User: What chemical problem does a nanobody face at this site on the farnesoic acid O-methyltransferase-like protein from Diptera?

Target, possibly a single domain: MATAWISASVHGPYPPHMVPGGHDSDGTQIFVGRAHYAGDLLPAKVLPDKNAAYVAYGGQETLVEQVEVLVQRQLVWDTAVAGQVPLGAIVGGHTSDGEPLYIGRAHHEGSQTVGKVQCSHNCIYIPYGGAEVPVHTYEVLCER

Starting nanobody: EVQLVESGGGLVQAGGSLRLSCVASGIDIRRSALAWYRQPPGNERDWVATIFRGIRVYADSVKGRFTVSRDNAKNTLYLQMNSLEPEDTATYYCWDYYRDIWGQGTLVTVSS

Co-folded model of the target and the binder:
Amino acid sequence: MATAWISASVHGPYPPHMVPGGHDSDGTQIFVGRAHYAGDLLPAKVLPDKNAAYVAYGGQETLVEQVEVLVQRQLVWDTAVAGQVPLGAIVGGHTSDGEPLYIGRAHHEGSQTVGKVQCSHNCIYIPYGGAEVPVHTYEVLCER
Amino acid sequence: EVQLVESGGGLVQAGGSLRLSCVASGIDIRRSALAWYRQPPGNERDWVATIFRGIRVYADSVKGRFTVSRDNAKNTLYLQMNSLEPEDTATYYCWDYYRDIWGQGTLVTVSS
Repeated sequence: MATAWISASVHGPYPPHMVPGGHDSDGTQIFVGRAHYAGDLLPAKVLPDKNAAYVAYGGQETLVEQVEVLVQRQLVWDTAVAGQVPLGAIVGGHTSDGEPLYIGRAHHEGSQTVGKVQCSHNCIYIPYGGAEVPVHTYEVLCER
Repeated sequence: EVQLVESGGGLVQAGGSLRLSCVASGIDIRRSALAWYRQPPGNERDWVATIFRGIRVYADSVKGRFTVSRDNAKNTLYLQMNSLEPEDTATYYCWDYYRDIWGQGTLVTVSS
């Protein structure tokens, strides 16, 4: 089944079958999305219960209002380190210069947060606590 | 109950070596992504090294001096620290990615 990206406002309506990405530190469910920002297409943490979504860019966690949410049932999270991506990894975006960005998630301060895996930087970046946080052990969303 | 218990810290002269151990119980380290972090006095916790399968990765500040490894039979993660410098002074923690659990830490003090 092909991956589908469905346009949504953070205020809804949201499509059924959104891909779960983890949870915020307060337990709020995070779903996988992406958003255009500053010339990049960035993996995003989407929080429907908070009417919010966030991307990591330029050292900061940035609020976005318009996203695409990921829907598909045949995806898995695989562990990776140091900018590596497993076979089958989903490309979730790109930098303005055309470097692909993969969809990842990482544990951080009691959360499990969706972010962008940037191979050239050897890490995932997650939007958390107002910052763009690098993490070197993470999971990547992959097609089975 | 899942636990990580660090040991092997202590006082060492600059240029010296220490080996830290992290004994895991309640989890199988063969299937875990495991990391060492350190927290210098008065500072935030910094990533040091990660081991996952046969892949070992290090922070730039410790490359060539520190080696992460594991003994699957003993369910133990190790950090071999060589050519220690005073800036390596910190409490060292092990971390299991899948369960997001930390050990209690072991203090390393490097004197000049």

Model: It must cover small nonpolar groups while satisfying the polar ones beside them. The target's strands present T79, A80, V81, H107, V135, T137, Y138 and E139, and its loops add A82, Q84 and H136. Numbering runs sequentially along each chain, without an antibody scheme. Every structure and outcome here is computed rather than measured.

User: The binder's A33, in CDR1, grazes the target's T79 and T137. Would A33L hurt its grip?

Model: Yes, predicted binding weakens. The candidate has no reliable docked position, perhaps because leucine needs more room than this spot offers. The starting sequence remains the best design so far.

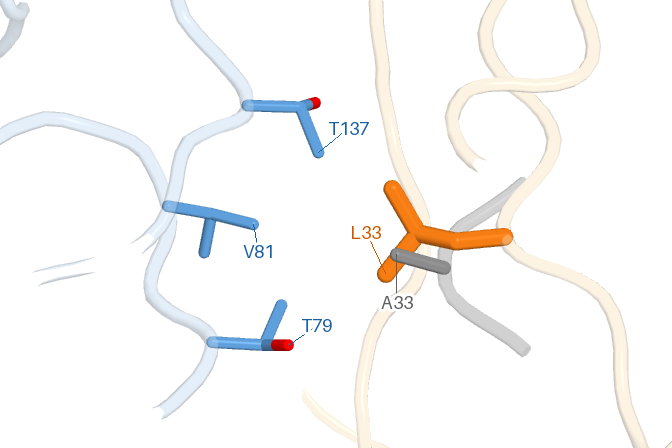
A33L near the target's T79, V81 and T137, with the old side chain gray, the new one orange and target residues blue. Dashes in these pictures mark polar contacts in a single prediction; the text goes by what most predictions agree on, which may be fewer bonds.

User: The binder's Y97, in CDR3, lies against the target's H107, T137, Y138 and E139. It hydrogen-bonds to E139, to the R105 backbone and, through its own backbone, to H107. With Y97R, is it gain, loss or no real change?

Model: A large predicted loss, with no dependable pose, so tyrosine stays. Arginine could in principle pair with E139, but its flexible chain probably cannot substitute for a flat ring.

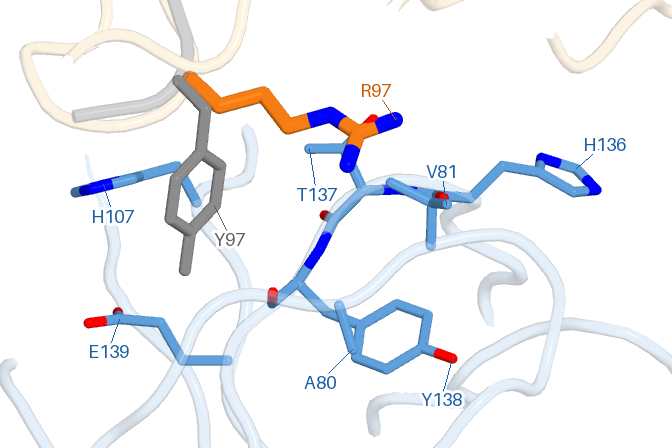
Y97R overlaid on the earlier pose, near the target's H107, T137, Y138 and E139.

User: In CDR2, the binder's T50 touches and hydrogen-bonds to the target's T137. Would T50R be a step backward?

Model: Yes, modelled binding worsens sharply, and threonine is kept. No convincing complex emerges. A long, charged side chain probably fits poorly where a short hydroxyl meets the target.

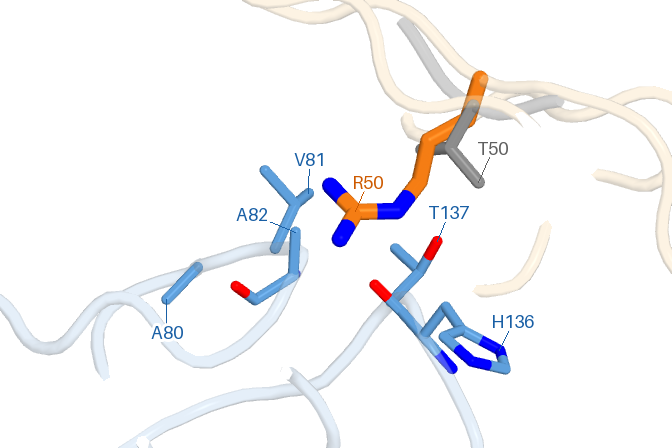
T50R overlaid on the earlier pose, near the target's V81, H136 and T137.

User: The binder's Y98, in CDR3, only brushes the target's H107. What is the net effect of Y98F?

Model: Essentially none on predicted binding, so it is not adopted. Phenylalanine rests against the target's T79, and the tyrosine hydroxyl seems dispensable in this design.

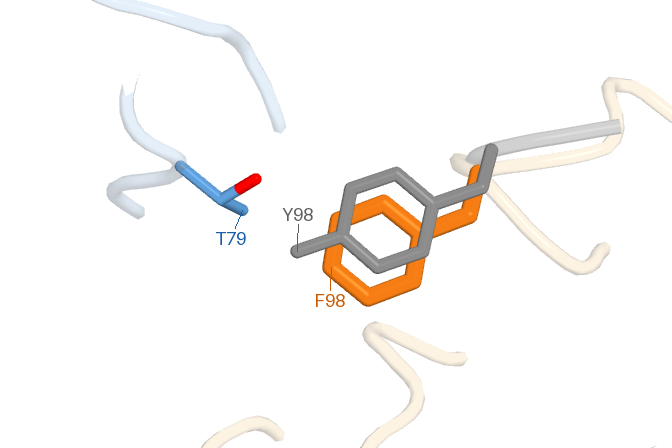
Y98F beside the target's T79.

User: The binder's D100, also in CDR3, sits against the target's H107. Which way does D100A shift affinity?

Model: Steeply downward in the prediction, so aspartate stays. The candidate finds no trustworthy pose. The carboxylate may complement the histidine or support the loop's shape, and alanine's methyl group could do little of either.

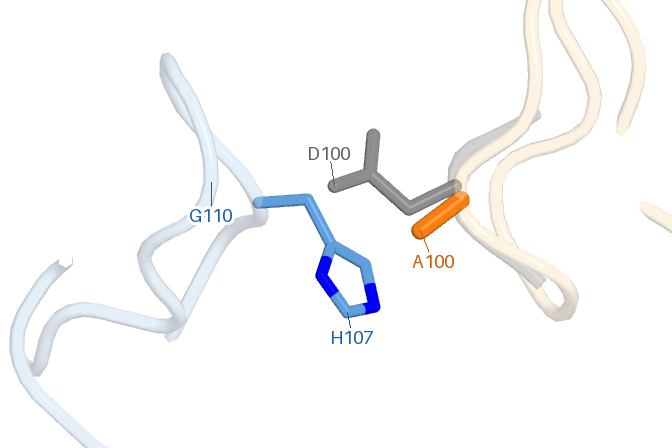
D100A overlaid on the earlier pose, near the target's H107 and G110.

User: The binder's F52, in CDR2, covers the target's T79 and V81. Would binding be better or worse after F52L?

Model: Better, as modelled, making this the best design so far. Leucine keeps both contacts and adds the target's A80. Elsewhere, the binder's R53 gains a salt bridge to the target's D78, and its W95 meets the target's T137. A smaller, branched hydrophobe may let the surfaces settle closer.

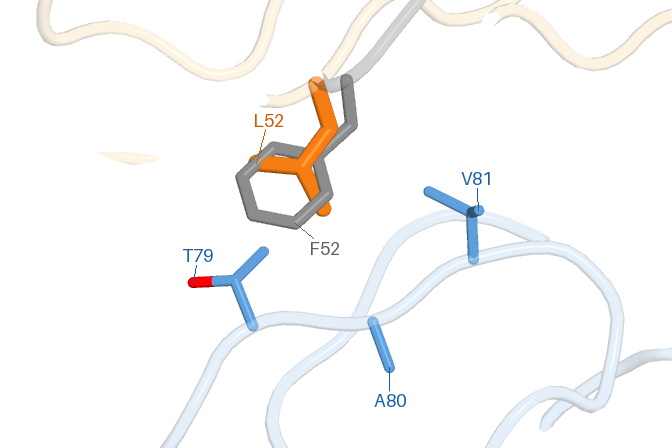
F52L beside the target's T79, A80 and V81.

User: With L52 in place, the binder's Y97 still touches the target's H107, T137, Y138 and E139, hydrogen-bonding to H107 and E139. Would Y97R hurt here?

Model: Yes, expected binding falls heavily, and the replacement is discarded. Again the pose is unresolved, suggesting that leucine at 52 does not relieve the need for a ring at 97.

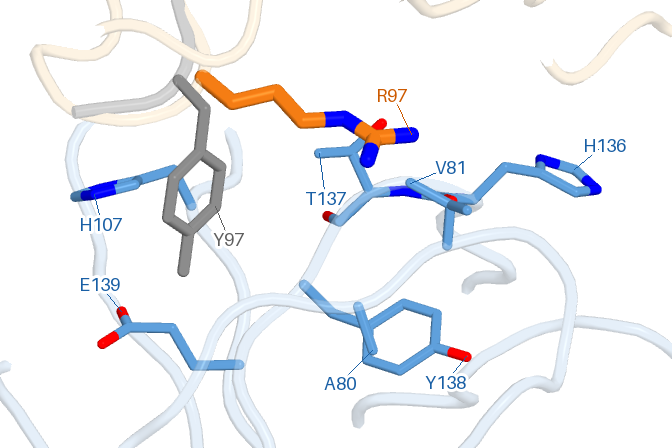
Y97R overlaid on the earlier pose, with the target's H107, T137, Y138 and E139.

User: Say we combine A33Q and R53S. The binder's A33 skims the target's T79 and T137, while R53 forms the salt bridge to D78. Gain, loss or no real change?

Model: A large computed loss, so neither is kept. No reliable pose is found. Glutamine may crowd the interface and serine cannot form the salt bridge, but their effects cannot be separated.

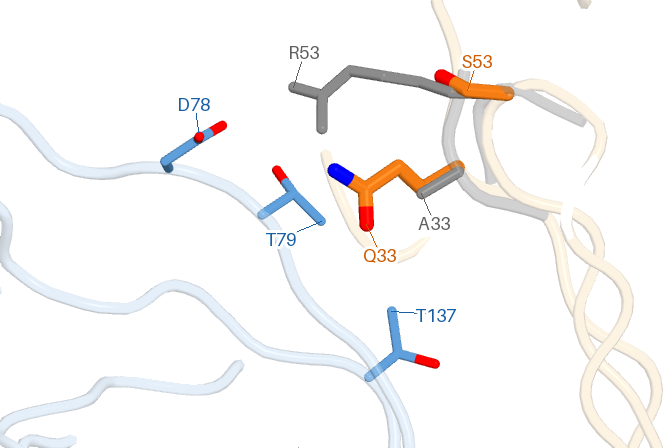
A33Q and R53S overlaid on the earlier pose, near the target's D78, T79 and T137.

User: The binder's Y98 now hydrogen-bonds to the target's T79, while R99 has no lasting target contact. Would Y98R with R99Y be a step backward?

Model: No, a predicted step forward, and both enter the best design so far. Neither new residue holds a consistent contact, though the binder's W95 now also meets the target's H107. The effect may be indirect, through CDR3's shape, and neither replacement can be credited alone.

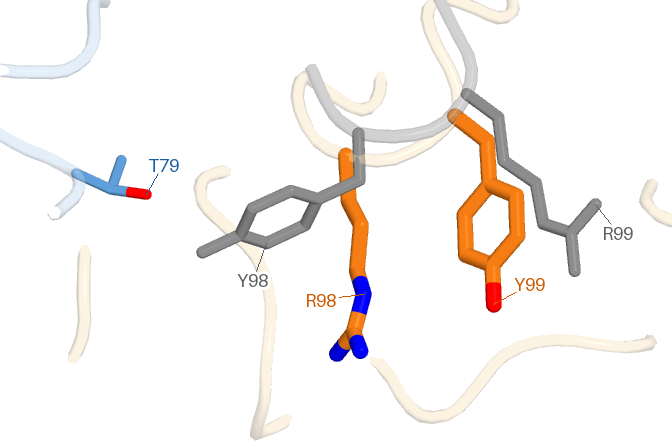
Y98R and R99Y near the target's T79.

User: The binder's Y97 has its original contacts with the target's R105, H107, T137, Y138 and E139. What is the net effect of Y97I?

Model: A large net loss in predicted binding, so tyrosine remains. The candidate has no well-defined pose. Isoleucine has neither a ring nor a polar group, so hydrophobic bulk alone seems insufficient.

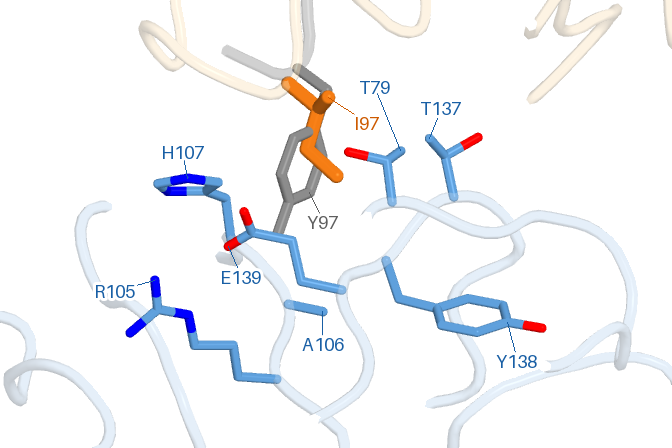
Y97I near the target's R105, H107, T137, Y138 and E139.

User: The binder's A33 still lightly touches the target's T79 and T137. Which way does A33L move affinity in this design?

Model: Far downward, by prediction, and alanine stays. This time leucine does press against both threonines. More contact need not mean a better fit, and the extra bulk may hinder the neighboring residues from seating.

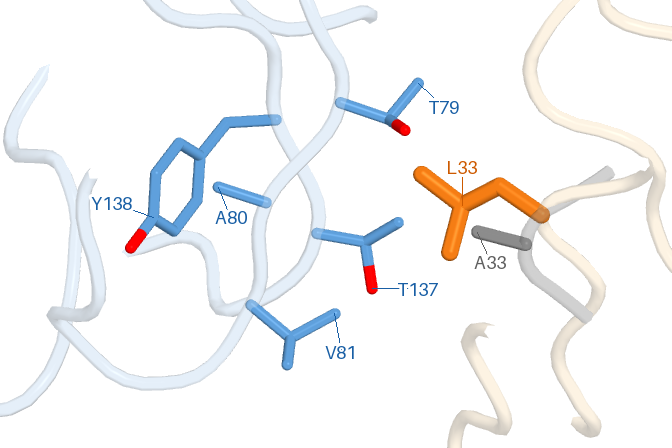
A33L near the target's T79, V81 and T137.

User: The binder's V57, in CDR2, rests on the target's V81 and A82. Better or worse after V57A?

Model: Better in the model, so A57 joins the best design so far. Alanine only grazes those two residues. Close contact here appears unnecessary, though the contacts do not explain the gain.

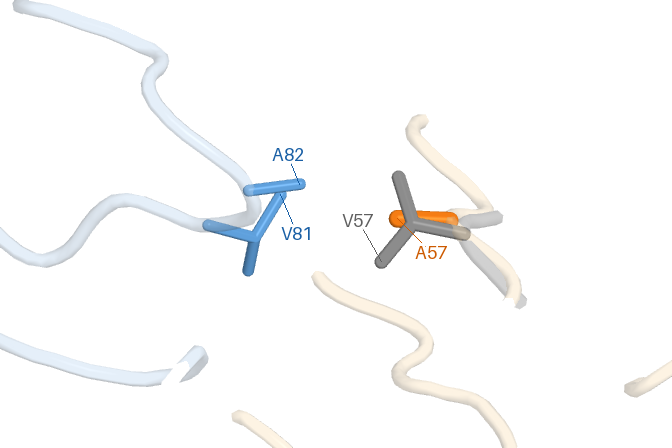
V57A beside the target's V81 and A82.

User: The binder's T50 touches the target's V81 and T137 and hydrogen-bonds to the latter, while L52 covers T79, A80 and V81. Would T50V with L52G hurt?

Model: Yes, predicted binding weakens greatly, and neither is retained. Valine keeps only V81, and glycine scarcely reaches that residue, although the binder's Y97 picks up the target's A106. Losing the hydrogen bond, the nonpolar cover or both could be responsible.

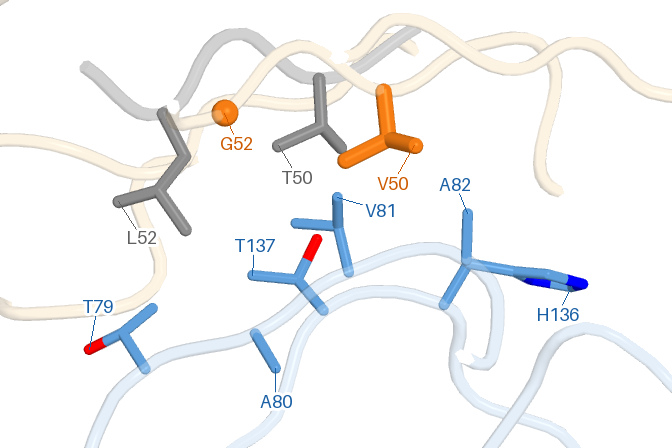
T50V and L52G near the target's T79, A80, V81 and T137.

User: Say we make Y97H, where the binder's tyrosine touches the target's H107, T137, Y138 and E139 and hydrogen-bonds to R105, H107 and E139. Gain, loss or no real change?

Model: A predicted gain, giving a new best design so far. Histidine lies against the target's T79, T137 and E139 and keeps the backbone hydrogen bond to H107, while the bonds to R105 and E139 disappear. Given the arginine and isoleucine results, a flat, polar ring seems to matter more than those two bonds.

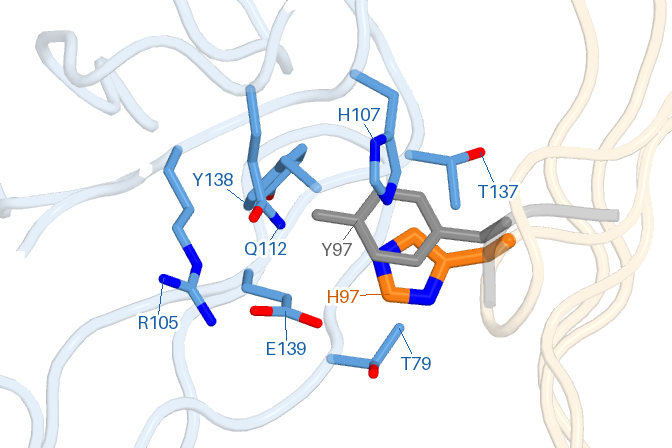
Y97H among the target's T79, R105, H107, T137 and E139.

User: The binder's A57 makes only glancing contact with the target's V81 and A82. Would A57F be a step backward?

Model: No, more like standing still in predicted binding, so alanine stays. Phenylalanine leans on V81, but the binder's L52 loses the target's A80, its I55 loses Q84, and its H97 loses the backbone bond to H107. These changes may offset the new contact. Size alone does not explain this position, since valine fares worse than alanine.

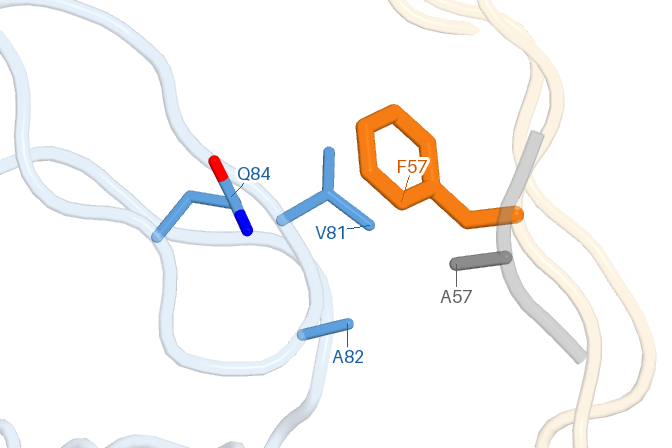
A57F near the target's V81, A82 and Q84.

User: The binder's R53, in CDR2, now just brushes the target's T79. What is the net effect of R53Q?

Model: A net loss in computed binding, so arginine stays. Glutamine makes no persistent target contact. The earlier salt bridge to the target's D78 suggests that positive charge helps here, but that bridge is absent from the best design so far, so the reason is uncertain.

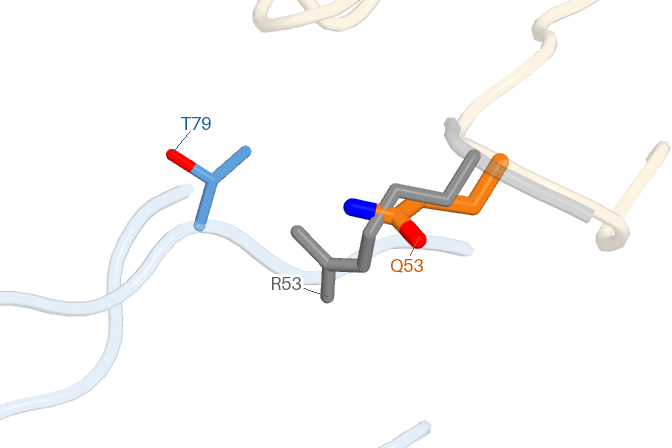
R53Q near the target's T79.

User: Which design comes out best overall, and what does this target want from a binder?

Model: The best carries F52L, V57A, Y97H, Y98R and R99Y. It is predicted to bind far better than the start, with a confidently modelled interface.

Its sequence: EVQLVESGGGLVQAGGSLRLSCVASGIDIRRSALAWYRQPPGNERDWVATILRGIRAYADSVKGRFTVSRDNAKNTLYLQMNSLEPEDTATYYCWDHRYDIWGQGTLVTVSS

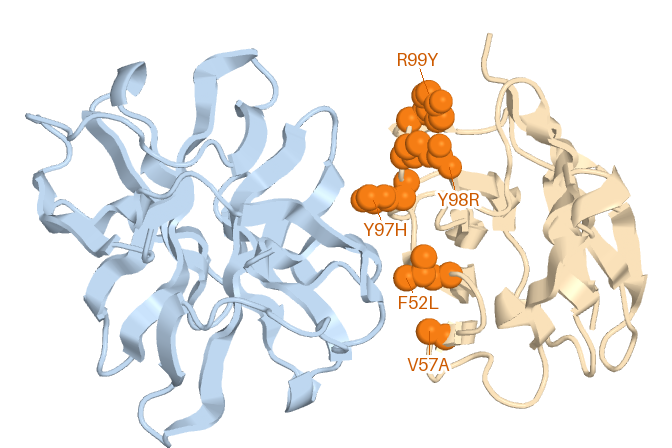
The whole final complex, with the target pale blue, the binder pale orange and side chains that differ from the start as orange spheres.

The predictions favor a medium-sized hydrophobe at binder position 52, with leucine covering the target's T79, A80 and V81, and a short hydroxyl side chain at 50, with threonine bonding to the target's T137. In CDR3 they favor a polar ring at 97, preferably histidine, and aspartate at 100, both engaging the target's H107. The binder's W47 meets the target's H136, its I55 meets V81 and Q84, and its W95 meets H107 and T137, though none of these three is tested by replacement.

Around that core, the predictions favor alanine at binder position 33, arginine at 53, alanine or phenylalanine at 57, and R98 with Y99 as a pair. They argue against bulk at 33, arginine at 50, arginine or isoleucine at 97, alanine at 100, and removing the hydroxyl at 50 together with the side chain at 52.